Shaping a minibinder for a winged helix-turn-helix regulator

We start with an 88-residue helical minibinder set against a winged helix-turn-helix transcriptional regulator from Alphaproteobacteria. All structures here are computer models, and the binding effects are predicted from them, not measured.

Target: MTPKGVKAAEIASRIVAAVPDEKEFALLRKSWTVPILALTATPQRFSGIRSDLTTITDRALSASLVRLEEREWIKRDINMSERQPFPTYCAANTGIQINHAIDLRA

Starting design: SVLEELKEEAAERIEKLSKKVPSPSSRTFELMAIVIAAQVMRSVQKKLKKLGDKDDEKAEKKILKEAKKDLKKRLKDLLKNFKKNLKN

The two are predicted to dock like this:
């Protein structure tokens, strides 16, 4: 009937299945976790993530990335392809599984 | 089943509320709403596991009713907070 709502509910079911561990599932409680993971299927800069999320503050994004990195749901790497190196963030481990559950392009 | 009925409720509510959020923010709202649905589904799953007894239809209906109420409230609160942040 409403394909968009049906997909959203299916994604929710996939997320429940992807994170069986209760301690890991608790990380989803932070409201920015899934939006950040959705954007980081490929390496992304801090400024790119902030711009795409529009209403997130720098403090909230920074705190979220620290927490996700501590749980290894995001990996921070240094991109060396330009004269001034810069950090990038990309979903890792369980973060990849959540990214896949959202049905983003692999 | 209880989880399938909850899934249908989530589908209906997420669709309805997402239409109230202007682009491009509607995508972010939808993802946050999906998380709320996942949390309510996980809560119901745990309650059903503790129930264990298959003869307790009354308990299952109560779990579903409470879950639908929780889902409704949390999604409304999300929408309210989301619109507040868009106002600047």
């Amino acid at each position: 009937m409403t394909p968009k709502g049906v997909k959203a509910a299916e994604i929710a079911s996939r997320i429940v299945a992807a994170v069986p561990d209760e301690k890991e599932f608790a990380l989803l409680r932070k409201s920015w976790t899934v939006p950040i993971l959705a954007l980081t299927a490929t390496p992304q800069r801090f400024s790119g993530i902030r711009s795409d999320l529009t209403t997130i503050t720098d403090r909230a994004l920074s705190a979220s990335l620290v927490r996700l990195e501590e749980r290894e749901w995001i990996k921070r790497d240094i991109n060396m392809s330009e004269r001034q190196p810069f950090p990038t963030y990309c979903a890792a481990n369980t973060g990849i599984q959540i990214n896949h559950a959202i049905d983003l392009r692999a | 089943s209880v989880l399938e009925e909850l899934k249908e409720e989530a589908a209906e509510r997420i669709e309805k509320l997402s239409k109230k959020v202007p682009s491009p923010s509607s995508r972010t709202f939808e993802l946050m709403a999906i998380v709320i649905a996942a949390q309510v589904m996980r809560s119901v799953q745990k309650k059903l596991k503790k129930l264990g007894d298959k003869d307790d239809e009354k308990a299952e209906k109560k779990i579903l009713k409470e879950a639908k109420k929780d889902l409704k409230k949390r999604l409304k609160d999300l929408l309210k907070n989301f619109k507040k942040n868009l106002k600047n």

The binder's first helix lies along the target's N-terminal helix. Its second runs from target W32 and P35, past A12, to E22, which forms salt bridges with binder R42 and K46. Each round mutates the working design, initially this one.

1. We begin with K7->I/E15->D/R27->E/E30->Q. K7 pairs with target E10, E15 hydrogen-bonds to the target's G5 backbone, and the other two only graze the target. This set is predicted to strongly disfavor binding. D15 finds target T2, but I7 cannot form the salt bridge, a plausible part of the cost.

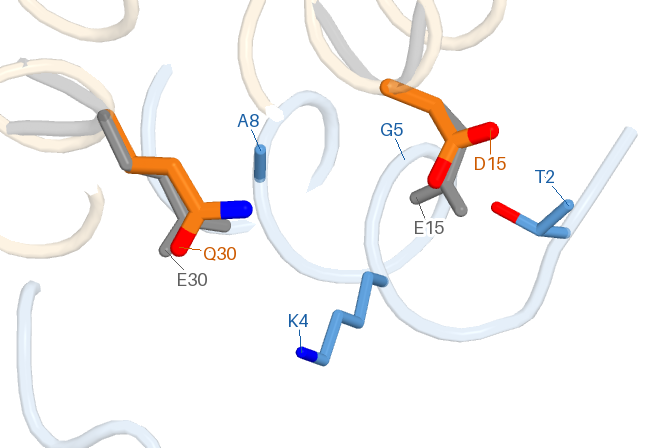
E15->D and E30->Q near target T2, K4, G5 and A8, with old side chains gray, new ones orange and target residues blue. Dashes in these pictures mark polar contacts in a single prediction; the text goes by what most predictions agree on, which may be fewer bonds.

2. Next is E12->R/S18->L, where neither original residue keeps contact with the target. The predicted verdict is stabilizing, and this becomes the working design. L18 rests against target K4 while R12 stays free, so added nonpolar contact may help, though the mutations are not tested separately.

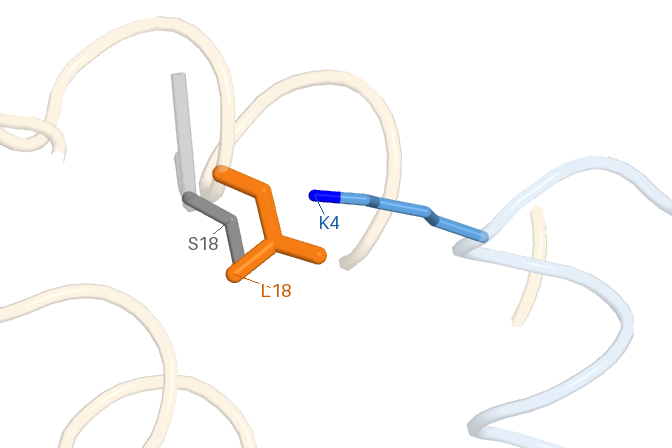
S18->L beside target K4.

3. Now consider M32->I/I34->L/Q39->Y/K46->E. M32 meets target S31 and W32, I34 meets A8, I11 and A12, Q39 meets R29, and K46 pairs with E22. The variant looks like a far worse binder in the prediction. No reliable pose emerges, although repulsion between E46 and target E22 is one suspect.

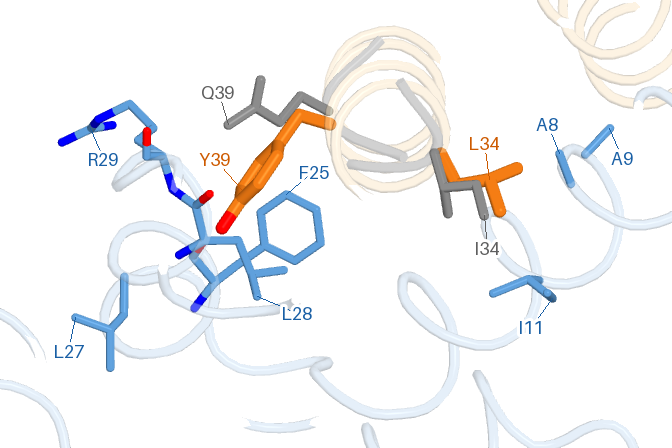
Q39->Y and I34->L, overlaid on the earlier pose, near target A8, I11, F25 and R29.

4. We try E15->G/M32->L/Q39->N/F82->H. E15 bonds to the target backbone at K4 and G5, M32 and Q39 sit as before, and F82 has no lasting partner. Judged against the working design, these confer improved predicted binding, and we keep all four. L32 and N39 retain their predecessors' partners, while binder R12 reaches target M1 and binder T28 bonds to the target's D52 backbone. Perhaps the binder seats better, but no single mutation can take the credit.

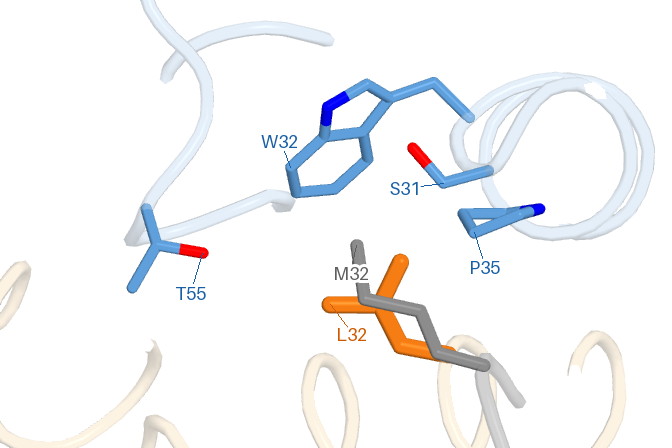
M32->L among target S31, W32 and P35.

5. In L32->V/V35->I, L32 lies against target S31 and W32, and V35 against S31 and V34. The pair is expected to disfavor binding heavily. V32 loses touch, I35 keeps only target V34, and binder T28 loses its bonds to the target backbone. Valine may be too short at position 32.

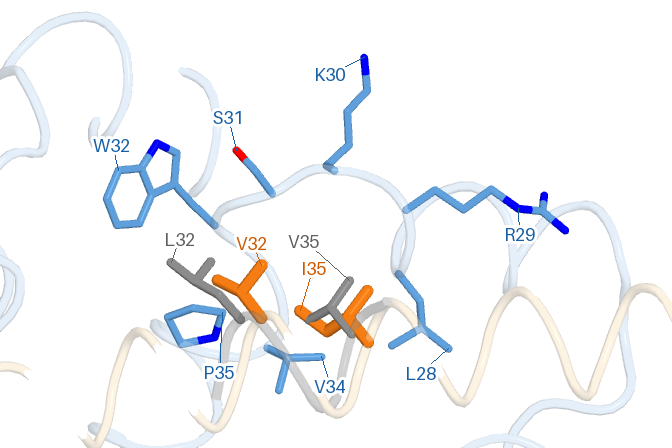
V35->I and L32->V near target S31, W32 and V34.

6. G15->Y changes a glycine that just brushes target T2 and G5. The computed verdict is destabilizing. Y15 leans on target T2, but binder R12 loses target M1, suggesting that bulk here displaces the target's N-terminus.

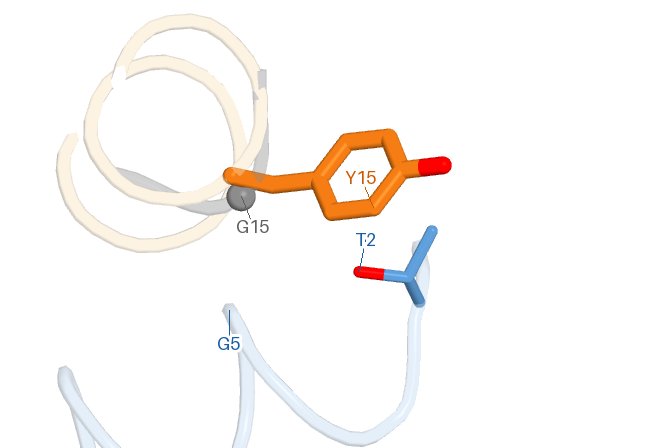
G15->Y beside target T2 and G5.

7. Take K7->E/G15->I/R27->Q/E30->D. K7 spans target A9, E10 and S13, G15 and E30 make glancing contacts, and R27 is unengaged. This variant is modelled as a much worse binder. D30 gains a salt bridge to target K4, but E7 puts like charge near target E10, and position 15 is bulky again. Either could contribute.

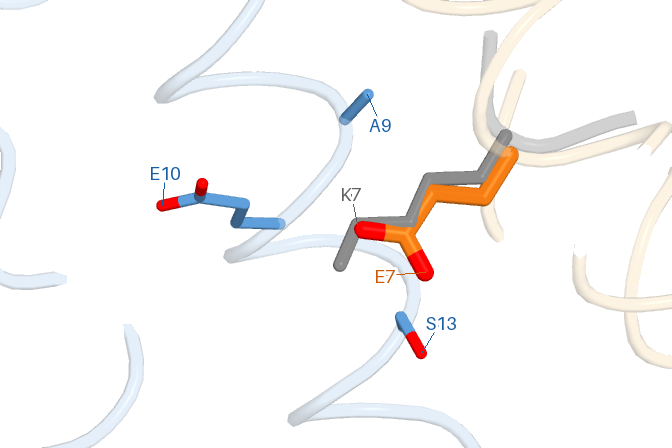
K7->E near target A9, E10 and S13.

8. Next comes A11->L/L18->F/A37->P/A38->I. A11 touches target V6, L18 touches K4, and both other alanines face A12. Predicted binding is greatly diminished. I38 reaches target I15, V16 and F25, yet binder R42 loses its bond to the target's V19 backbone. Crowding may be responsible, as may proline, which tends to disrupt helices.

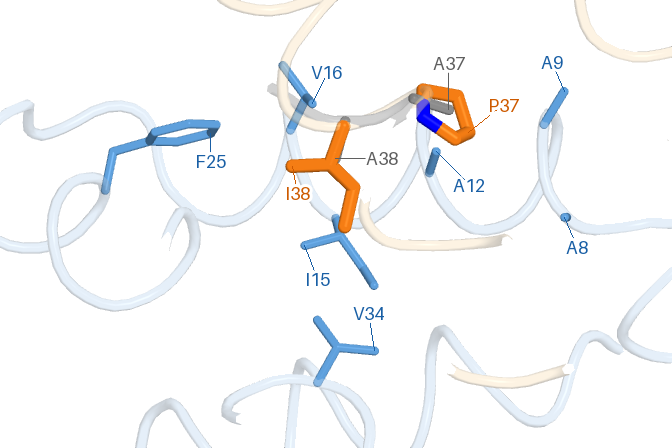
A38->I and A37->P near target A12, I15, V16 and F25.

9. L18->F/I34->L alters the residue against target K4 and the one nestled among A8, I11 and A12. In the model, this sharply disfavors binding. F18 adds target A8, but L34 lets go of A12. Isoleucine's shape may suit this patch better, although the phenylalanine could share the blame.

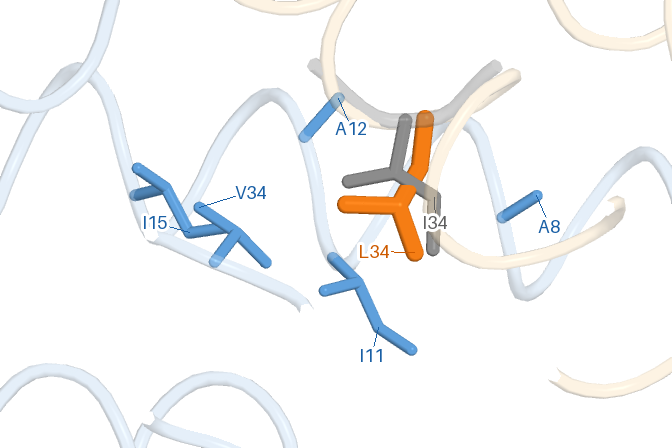
I34->L among target A8, I11 and A12.

10. With I14->V/R27->W, we change a contact with target A8 and an unengaged arginine. The pair is predicted to destabilize binding. V14 keeps A8 and W27 reaches target L39 and L53, but binder T28 loses target W32 and D52. The large ring may unseat its neighbor.

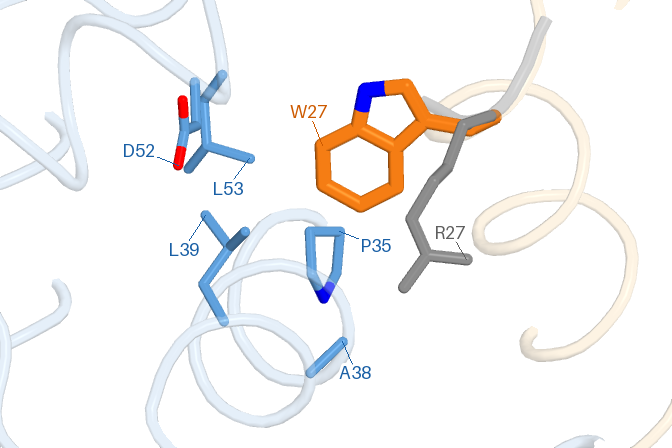
R27->W near target L39, D52 and L53.

11. Now comes R12->Q/L18->Y/I34->N/R42->L. The first three touch target M1, K4 and the A8 patch, respectively, while R42 bonds to the V19 and P20 backbone and pairs with E22. We get a far worse predicted binder, with no dependable pose. Leucine cannot supply R42's polar bonds, and asparagine seems ill suited to a nonpolar patch.

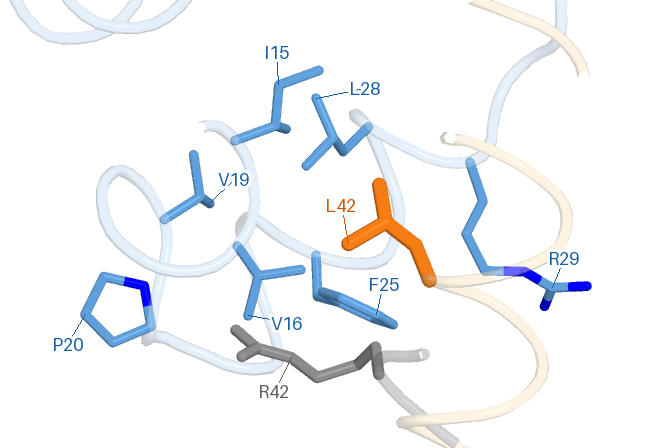
R42->L near target V19, P20 and F25.

12. In E8->R/R12->W/G15->L/L31->A, the first three sit near the target's N-terminus, and L31 covers target P35 and A38. Against the working design, computed binding falls steeply. The pose is too uncertain to read, but lost nonpolar surface at 31 and added bulk at 15 are candidates.

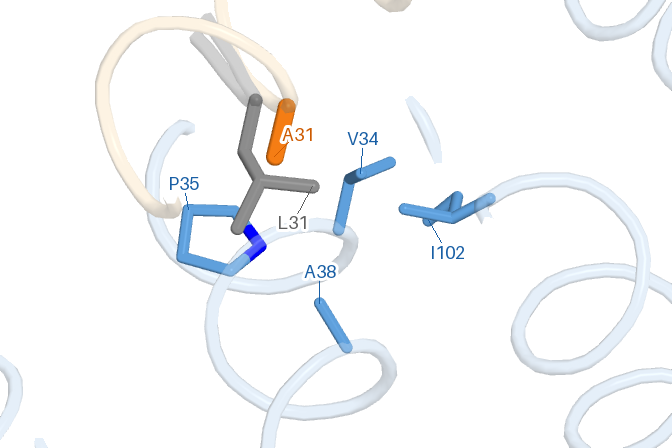
L31->A near target V34, P35 and A38.

13. A11->E/L32->A replaces the contacts with target V6 and with S31 and W32. The prediction is that this disfavors binding. E11 touches target G5, V6 and A9, but A32 falls out of reach and binder T28 loses its bonds to the target backbone. That echoes round 5, again suggesting position 32 needs length.

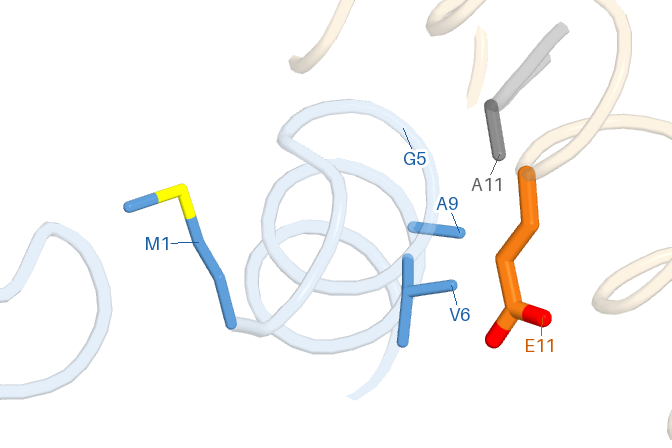
A11->E near target G5, V6 and A9.

14. For A11->V/E30->D, recall that A11 meets target V6 and E30 skims K4. The modelled effect is destabilizing. V11 adds target M1 and G5, but binder K7 loses its salt bridge to target E10. Extra bulk at 11 may push this helix out of position.

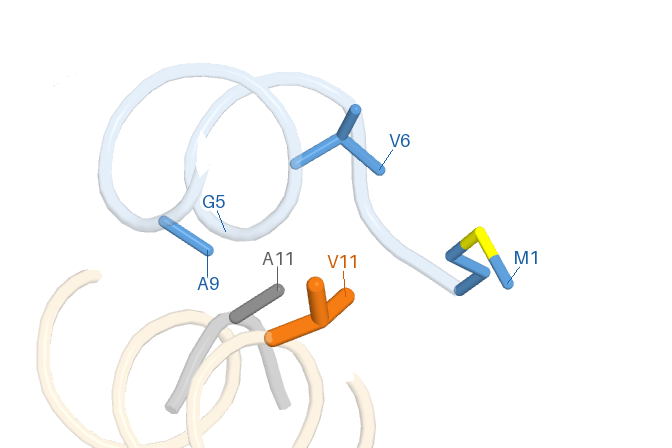
A11->V near target M1, G5 and V6.

15. V35->F changes the valine against target S31 and V34. This looks like a better binder in the prediction, and we carry it forward. F35 spreads over target L28, R29, K30, S31 and V34, while binder N39 bonds to the target's L28 backbone. The ring probably fills space that valine and isoleucine leave open.

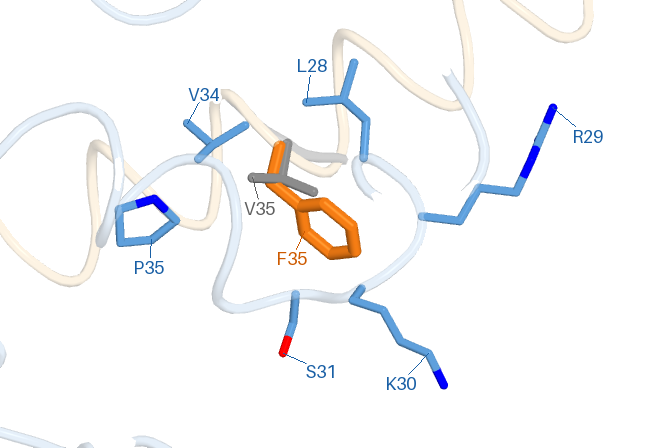
F35, from V35->F, among target L28, R29, K30, S31 and V34.

16. H82->Y alters a third-helix residue that lightly touches target T55. It confers essentially no change in predicted binding, so H82 stays. Y82 contacts target T54 and T55, but binder T28 loses a hydrogen bond to T54, and the effects may cancel.

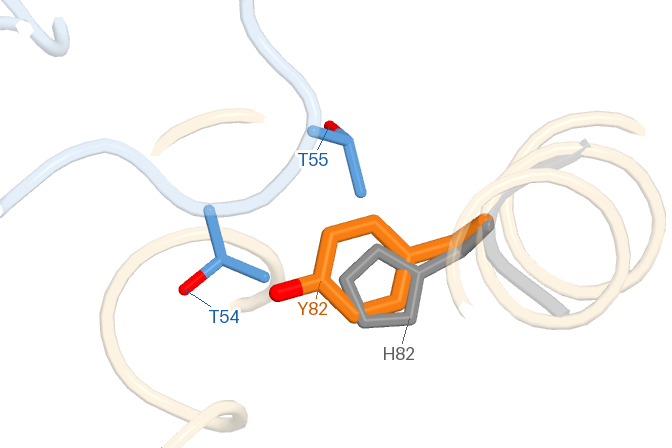
H82->Y beside target T54 and T55.

17. We turn to K7->R/K19->E/T28->S/I34->L. K7 pairs with target E10, K19 grazes T2, T28 meets W32 and L53 and bonds to D52 and T54, and I34 occupies its usual patch. The set is predicted to strongly disfavor binding. R7 loses the salt bridge despite its charge, S28 keeps only target L53, and L34 again loses target A12. Even conservative swaps seem to disturb this fit.

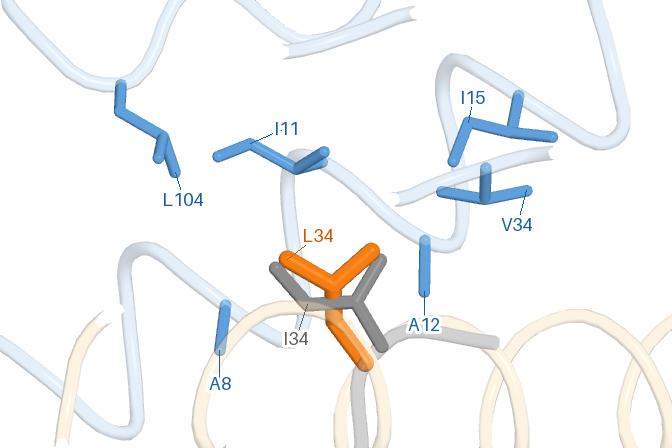
I34->L near target A8, I11 and A12.

The best design overall comes from round 15 and carries E12->R/E15->G/S18->L/M32->L/V35->F/Q39->N/F82->H. It is predicted to bind far better than the start, with a confidently modelled interface.

Final design: SVLEELKEEAARRIGKLLKKVPSPSSRTFELLAIFIAANVMRSVQKKLKKLGDKDDEKAEKKILKEAKKDLKKRLKDLLKNHKKNLKN

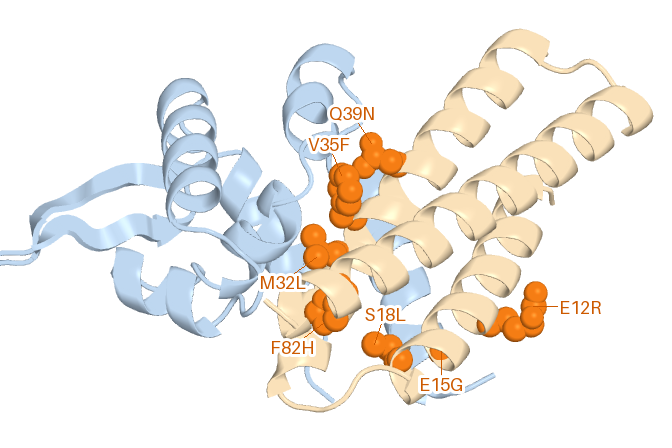
The final complex, with the target pale blue, the binder pale orange and the changed side chains as orange spheres.

So what does this target want? The predictions favor a nonpolar center on the binder's second helix: L31 against target P35 and A38, L32 against W32, I34 against A8, I11 and A12, and an aromatic F35 reaching L28 through V34. Around it they favor polar anchors: T28 for the target's D52 to T54 loop, N39 for the L28 backbone, R42 and K46 for E22, and K7 for E10. On the first helix, they favor small residues at 11 and 15 and leucine at 18.

They argue against shortening position 32, placing leucine at 34, crowding the target's N-terminus, or giving up the salt bridges. Most of that is inferred from combined mutations. Only the gain from F35, the cost of Y15 and the indifference to Y82 are seen in isolation.